# Substitutions at a nanobody interface with a GIY-YIG domain protein

The target, a GIY-YIG domain-containing protein from the Bacteroidota/Chlorobiota group: MKYYVYIIYSPGIDSYYKGQTSCLEDRLNRHNRGYEKATQHGAPWELVWSTTKPTRGEALQLEKKLKNLSREKTIEFIKKYS

The starting nanobody (VHH): QVQLQESGGGLVQAGGSLRLSCTTSGRTSSIRIVSWFRQAPGEEREFVGAIRWSDGNTYYADSVKGRFTISRDNAKNTFYLQMNSLKTEDTAVYYCAAWLRISPRSNVLESYWGQGTQVTVSS

Structure prediction before any mutation:
Amino acid sequence: MKYYVYIIYSPGIDSYYKGQTSCLEDRLNRHNRGYEKATQHGAPWELVWSTTKPTRGEALQLEKKLKNLSREKTIEFIKKYS
Amino acid sequence: QVQLQESGGGLVQAGGSLRLSCTTSGRTSSIRIVSWFRQAPGEEREFVGAIRWSDGNTYYADSVKGRFTISRDNAKNTFYLQMNSLKTEDTAVYYCAAWLRISPRSNVLESYWGQGTQVTVSS
């Protein structure tokens, strides 16, 4: 079982969103089809970073850390770990 | 590097139509998203619509949905904004913009912008 942590970017609203999922492709499709309330007004979204964690707890911990980053630190993170 | 050039702007009566073009050159194979934005005097730049390069799906702001259509012509490295049923509130400078991977091995995106083309809709 893979637990994905990811960052997506919306050119339209110039914003980053951080998430965790067990099925990355399905979750990205949902973001882009407007099925996720938090991101529905920002489509299209493009994947700009992702990783896997061996447990859901580790993935949620990383997601929480990423959500605490400022916009500038998010961009620095993506550049550093790409 | 990518260069973008808009064309097709002008003066049109309310209810009319206008087709904008955005011609791309340079490293066009790295393009992930192409978007149209507009900016009226004294206002912030506003998202109009976008096309995802990978699947060709299009997306539109609520204010233009049903009236504007984005398409592309891969042979000419050009995409279009067809604007129908124009309203005076559509008056703005229209920009095309592209988001590209900075290298083939990177997911980091950089944006490149055209110079803009004026659209004026008279009542």
């Amino acid at each position: 079982m893979k637990y994905y942590v990811y960052i997506i970017y919306s050119p339209g609203i110039d914003s980053y969103y951080k998430g965790q999922t067990s099925c990355l492709e399905d979750r990205l499709n949902r973001h882009n089809r407007g099925y996720e309330k938090a991101t529905q007004h920002g489509a299209p979204w493009e994947l700009v970073w992702s990783t896997t964690k061996p447990t859901r707890g580790e993935a949620l911990q990383l997601e929480k850390k990423l959500k605490n980053l400022s916009r500038e630190k998010t961009i620095e993170f993506i550049k550093k770990y790409s | 590097q990518v260069q973008l050039q808009e064309s097709g702007g002008g003066l049109v009566q309310a209810g009319g139509s206008l087709r904008l073009s955005c011609t791309t050159s340079g490293r066009t194979s790295s393009i992930r998203i192409v978007s149209w934005f507009r900016q009226a005097p004294g206002e912030e730049r506003e998202f109009v619509g976008a096309i995802r390069w990978s699947d060709g799906n299009t997306y539109y702001a609520d204010s233009v949905k049903g009236r504007f259509t984005i398409s592309r012509d891969n042979a000419k490295n050009t995409f279009y904004l067809q604007m129908n049923s124009l309203k005076t509130e559509d008056t703005a400078v229209y920009y095309c913009a592209a988001w590209l991977r900075i290298s083939p091995r990177s997911n980091v995106l950089e944006s490149y912008w055209g110079q803009g083309t004026q659209v004026t809709v008279s009542s």

The site spans target loop residues P11, G12, A43 and P44, a strand surface that includes Y9, E46 and V48, and helix residues N32, I78 and K79. Numbering is sequential along each chain and follows no antibody scheme.

At the start, binder R32 and R52 form salt bridges with target E46, while binder I33, A50, R52 and Y59 gather around target P44. Framework residue F47 rests on target G12. From CDR3, W99 covers target Y9 and P11, N107 and L109 meet target V48, and V108 reaches target I78 and K79.

All structures and binding effects here come from a computer model, with nothing measured. Each mutant is compared with the parent sequence, meaning the best design up to that point.

## CDR1 and the contacts around target E46, P11 and P44

V34M is predicted to improve binding. Neither valine nor methionine at this CDR1 position keeps a contact with the target, so the contacts don't explain the gain. The longer side chain may help support the loop from within the nanobody. M34 joins the parent sequence.

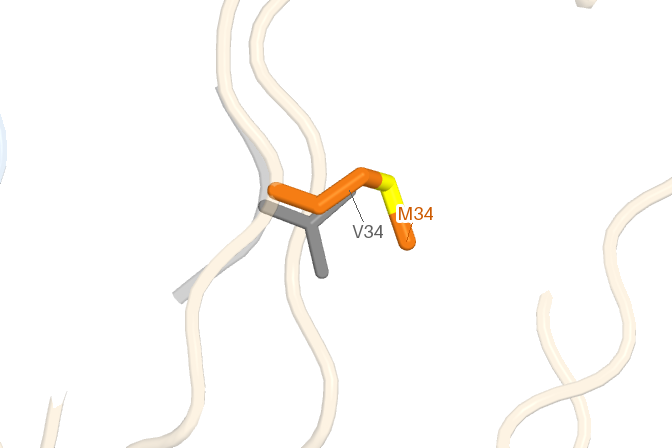
V34M, with the old side chain in gray and the new in orange; target residues, blue in the close-ups, are too distant to appear here. These views use one predicted model apiece and draw its polar contacts as dashes; the text counts only contacts that most of the models share.

With R32Y, computed binding goes down sharply. The arginine lies against target E46 and pairs with its carboxylate, whereas the tyrosine mutant cannot be placed reliably on the target. Tyrosine offers bulk and a hydroxyl but no positive charge, which suggests that the salt bridge matters.

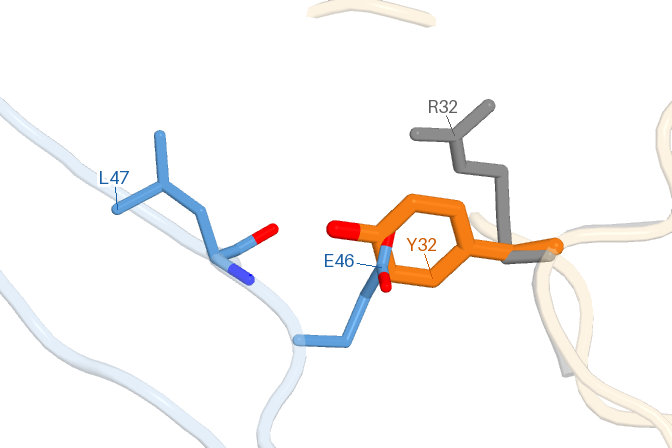
R32Y, overlaid on the parent's pose, beside target E46 and L47.

W99F is predicted to be severely damaging. In the parent, this CDR3 tryptophan sits on target Y9 and P11, both natural partners for an aromatic face. With phenylalanine, no convincing complex emerges, so an aromatic ring alone is apparently not enough.

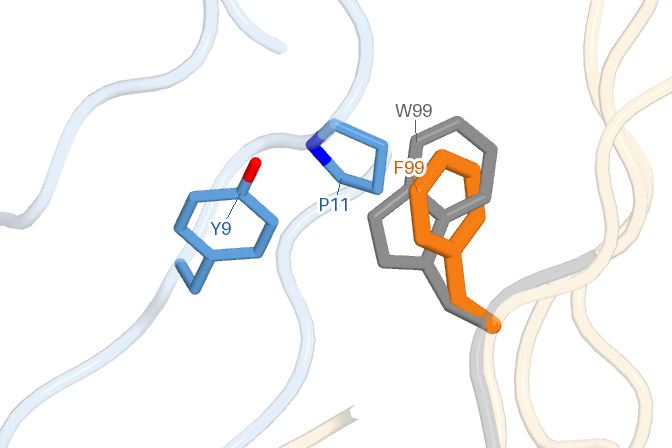
W99F, placed on the parent's pose, with target Y9 and P11.

The Y59F mutant is predicted to bind far more weakly. Its CDR2 ring still touches target N32, A43 and P44, as the tyrosine does. Elsewhere, binder R52 loses its packing against P44 and binder F37 picks up target G12. Only a hydroxyl has been removed, so that group may help set the local geometry, though the contacts don't show how.

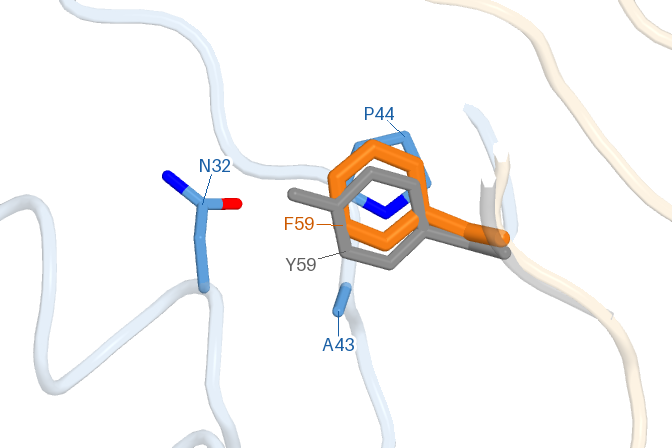
Y59F next to target N32, A43 and P44.

R32H is predicted to impair binding greatly. The parent's salt bridge and packing with target E46 give way to an uncertain binding mode. Histidine is shorter than arginine and mostly uncharged at neutral pH, so it probably lacks both the reach and the charge for this glutamate.

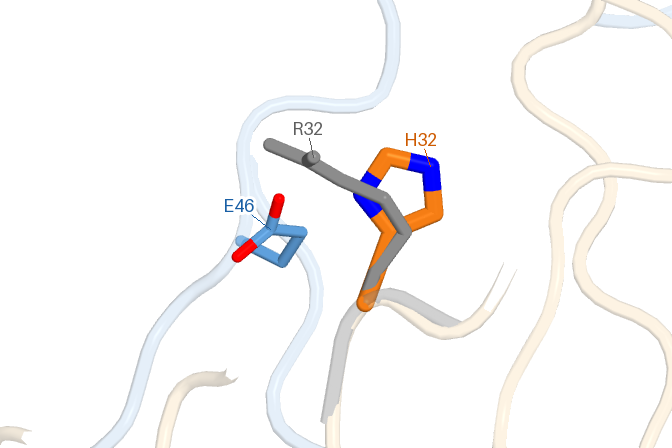
R32H, superposed on the parent's pose, with target E46.

Computed binding drops steeply with L109R. The CDR3 leucine lies on target E46 and V48, but the mutant docks differently, with its arginine against target H41. Although a glutamate is nearby, the original spot seems to suit a nonpolar side chain that can cover V48.

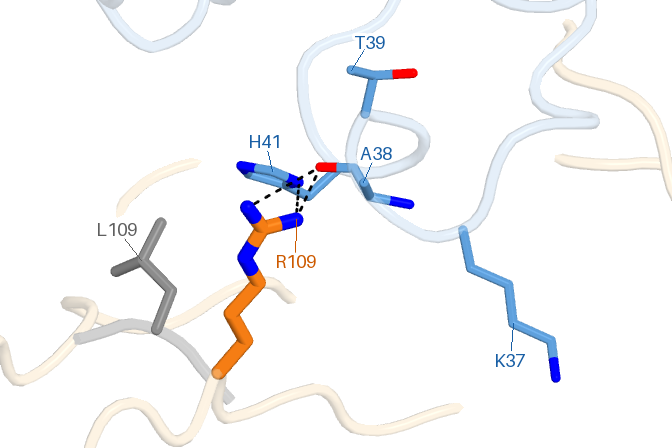
L109R, with the parent laid onto the new pose, near target K37, A38, T39 and H41.

## CDR2 and CDR3 at the target's loops

R52Y is predicted to be highly damaging. Binder R52 does two jobs, packing against target P44 and forming a salt bridge with E46, and the mutant has no dependable placement. Tyrosine could in principle stack on the proline, but it cannot replace the charge pairing, a likely cause of the loss.

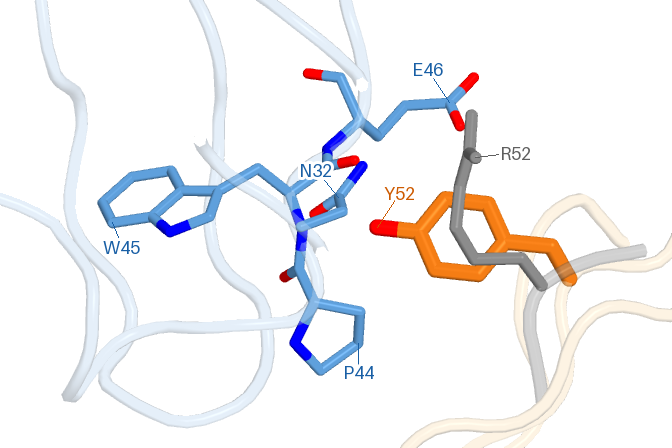
R52Y among target N32, P44, W45 and E46.

For A50N, predicted binding is much weaker. The alanine methyl sits directly against target P44, and with asparagine the model cannot settle on a complex. A plausible reading is that this spot has little room for a larger group, and asparagine also brings an amide that needs hydrogen-bond partners.

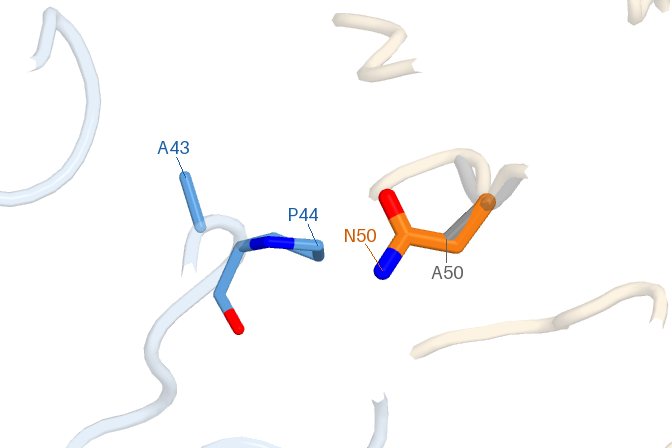
A50N, overlaid on the parent's pose, with target A43 and P44.

W99G is predicted to impair binding, though less severely than W99F. Removing the side chain gives up its contacts with target Y9 and P11, and the nanobody shifts. Binder F37 now touches target G12, binder R45 hydrogen-bonds to the G12 backbone, and binder F47 moves from G12 to target A43. Binder R52 loses both P44 and its salt bridge to E46. The new framework contacts may partly compensate, which could explain why glycine fares better than phenylalanine.

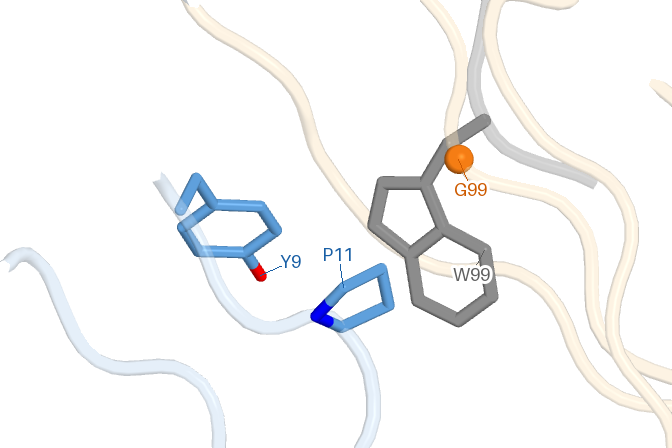
W99G beside target Y9 and P11.

Y59L sends computed binding far down. Tyrosine spans target N32, A43 and P44, while the leucine mutant has no well-defined position on the target. Taken with Y59F, this suggests that hydrophobic bulk cannot stand in for tyrosine's flat ring and polar tip.

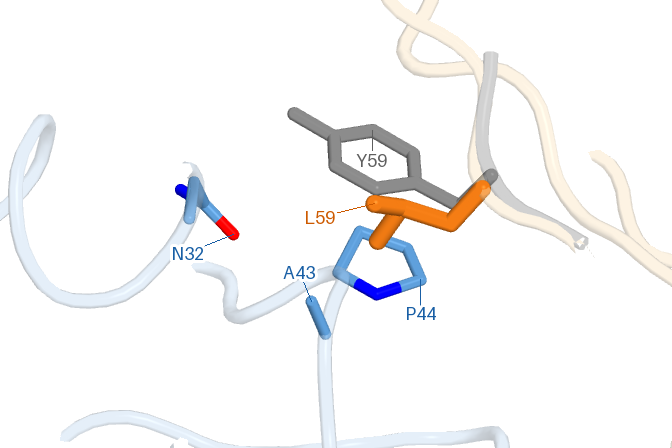
Y59L, set on the parent's pose, with target N32, A43 and P44.

## The target's helices and the CDR2 side

V108L is predicted to be advantageous. Valine touches target I78 and K79, and leucine keeps both while extending to target Y16 and I75. Nearby, binder S106 gains a hydrogen bond to target S82. The extra carbon appears to fill this largely hydrophobic patch more completely. L108 is carried forward alongside M34.

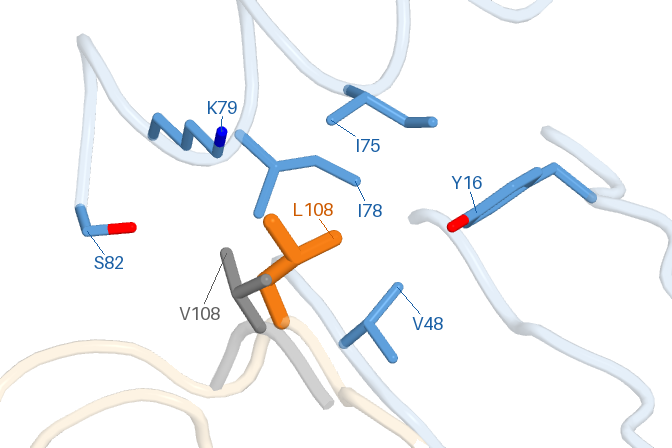
V108L with target Y16, V48, I75, I78, K79 and S82.

The Y59V mutant is predicted to bind much more weakly. Valine holds on to target A43 and P44 but no longer reaches target N32. Binder R52 now touches that asparagine and binder I33 gains contact with P44, while the hydrogen bond from binder S106 to target S82 disappears. The short, branched side chain probably covers too little of the surface that tyrosine occupies.

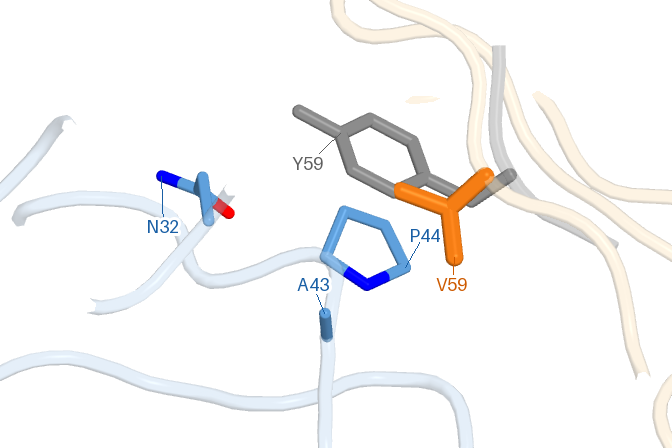
Y59V alongside target N32, A43 and P44.

With W53L, computed binding goes up. Neither residue at this CDR2 position makes a lasting contact with the target, and the one change elsewhere is that binder L108 loses target I75. The contacts therefore don't account for the gain, although an effect on loop shape next to binder R52 is possible. L53 enters the parent sequence.

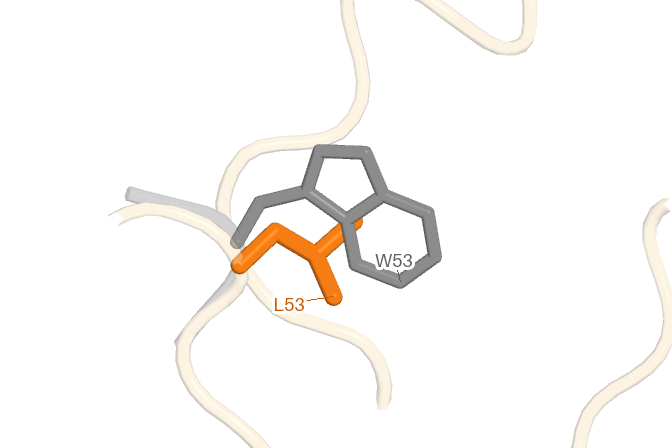
W53L, with no target residue near enough to be drawn.

A50W is predicted to impair binding severely. Where alanine fits against target P44, tryptophan leaves the model without a credible complex. Both a polar and an aromatic replacement have now done badly, so limited space is the simplest inference.

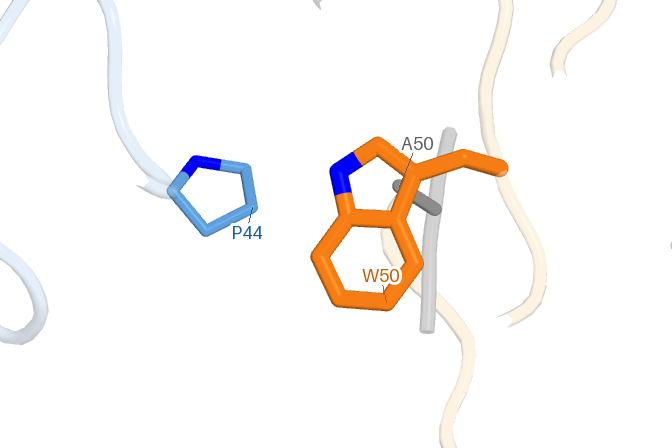
A50W next to target P44.

## CDR3 and the contacts along the target's strands

R52L+S106Y+N107I+L109F is predicted to be very damaging. In the parent, binder R52 engages target P44 and E46, S106 hydrogen-bonds to target S82, N107 touches target V48, and L109 lies on E46 and V48. The mutant's binding mode is unresolved. Losing the R52 charge is a reasonable suspect given R52Y, but no substitution can be singled out.

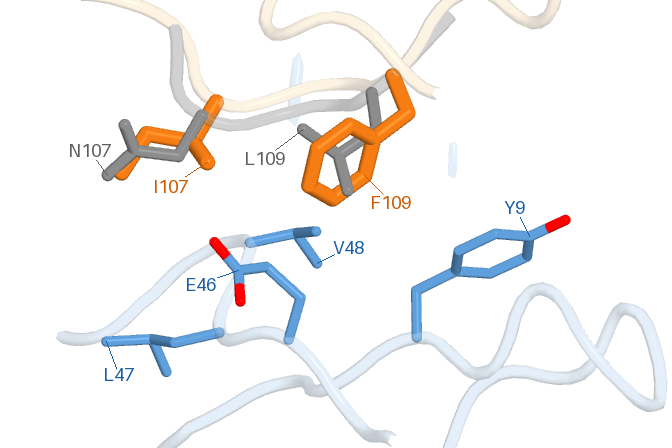
L109F and N107I with target Y9, E46, L47 and V48.

The W99Y+R101Q+P104S+N107L mutant is predicted to bind more tightly. Binder Y99 keeps the tryptophan's contacts with target Y9 and P11. Binder L107 retains target V48 and adds target L47, while positions 101 and 104 have no consistent target contact before or after.

Leucine may suit that nonpolar stretch of strand better than asparagine does. Tyrosine, like tryptophan and unlike phenylalanine, combines a ring with a polar group, which might matter at position 99. These are inferences, since the gain belongs to the whole set. All four substitutions pass into the parent sequence.

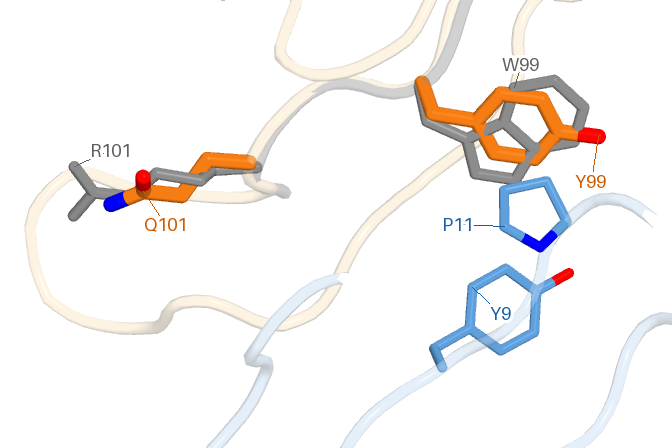
W99Y and R101Q, with target Y9 and P11.

Computed binding falls a long way with S35W+Y59W+R105L+L108F. In the parent, binder S35 and R105 only graze target P11 and S82, respectively. Binder Y59 covers target N32, A43 and P44, and L108 meets target Y16, I78 and K79. No reliable docking emerges for the mutant. Three of the substitutions add bulk at or near the interface, so crowding is plausible, but their effects cannot be separated.

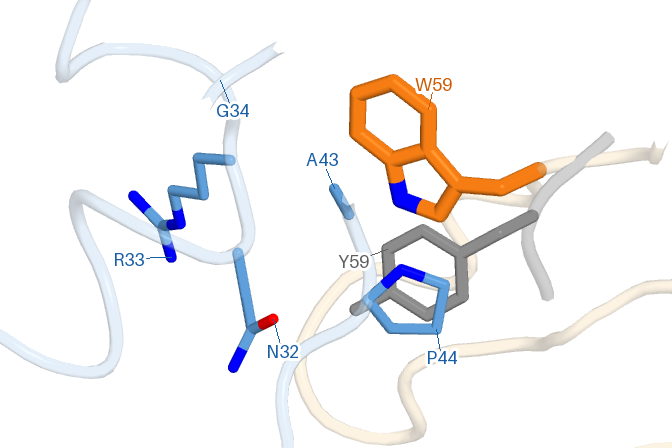
Y59W near target N32, R33, G34, A43 and P44.

Y99A+R105T+L108H+L109P is predicted to bind far more weakly. The parent uses binder Y99 on target Y9 and P11, L108 on the patch around target I78, and L109 on target E46 and V48, with R105 just brushing target S82. The mutant's placement is uncertain. Alanine removes a ring, histidine brings polarity to a hydrophobic patch, and proline constrains the backbone; any of these could contribute.

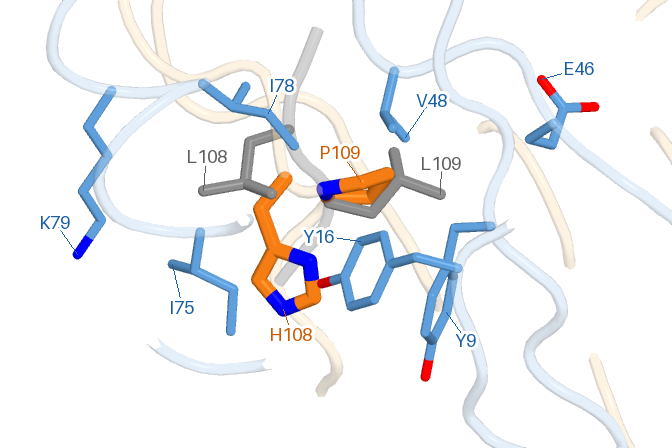
L108H and L109P, overlaid on the parent's pose, with target Y9, Y16, E46, V48, I75, I78 and K79.

R32N is predicted to be strongly damaging. In this parent, binder R32 hydrogen-bonds to the backbone of target L47 as well as packing and pairing with E46. With asparagine, the model finds no trustworthy arrangement. An amide can donate hydrogen bonds, but this one is short and neutral. As with tyrosine and histidine, the likely problem is losing a positive charge on a long side chain.

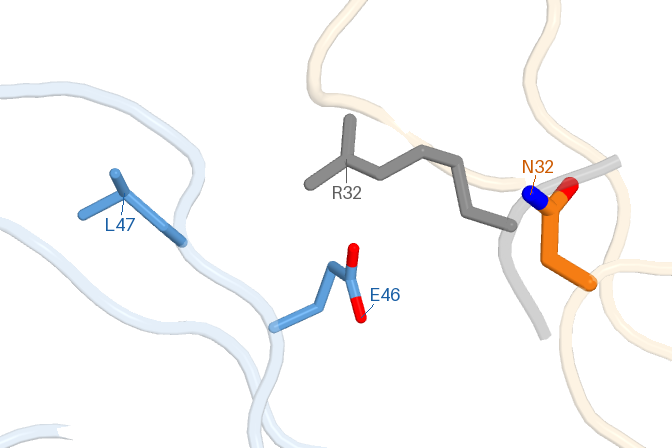
R32N, superposed on the parent's pose, beside target E46 and L47.

## The interface as a whole

The best design carries V34M+W53L+W99Y+R101Q+P104S+N107L+V108L. It is predicted to bind much more tightly than the starting nanobody, and its interface is modelled with confidence.

Its sequence: QVQLQESGGGLVQAGGSLRLSCTTSGRTSSIRIMSWFRQAPGEEREFVGAIRLSDGNTYYADSVKGRFTISRDNAKNTFYLQMNSLKTEDTAVYYCAAYLQISSRSLLLESYWGQGTQVTVSS

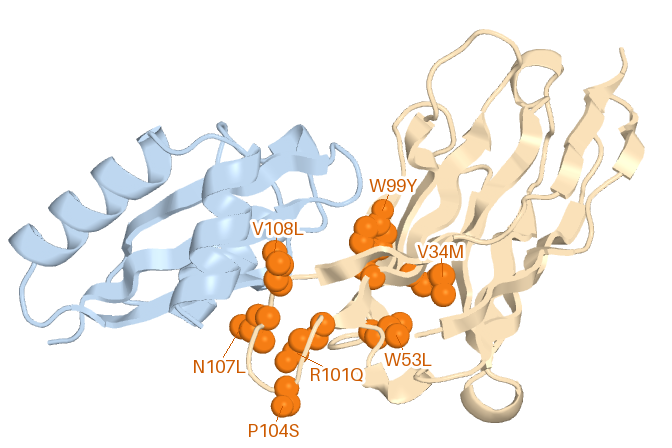
The final complex, with the target in pale blue, the binder in pale orange and the side chains that differ from the start as orange spheres.

The predictions favor a binder that meets target E46 with arginines at both 32 and 52. Around target P44, they favor a small residue at binder position 50, here alanine, and tyrosine at 59, where even phenylalanine is costly. Binder I33 and F47 add packing on target P11 and G12, respectively, but neither is varied here.

In CDR3, target Y9 and P11 appear best served by tryptophan or tyrosine at 99. Leucines at binder 107, 108 and 109 cover the target's strand around L47 and V48 and its patch of Y16, I78 and K79, while binder S106 hydrogen-bonds to target S82. The predicted benefit of L108 is shown by itself, whereas Y99 and L107 are supported only as part of a group. Away from direct contact, binder M34 and L53 each raise computed binding, so residues next to the contact positions are worth exploring.

The predictions argue against removing either arginine's charge, enlarging position 50, replacing Y59, using phenylalanine or glycine at 99, or putting arginine at 109. They favor keeping the charged and closely fitted contacts around target E46 and P44 intact, and extending the aliphatic packing from CDR3 in modest steps.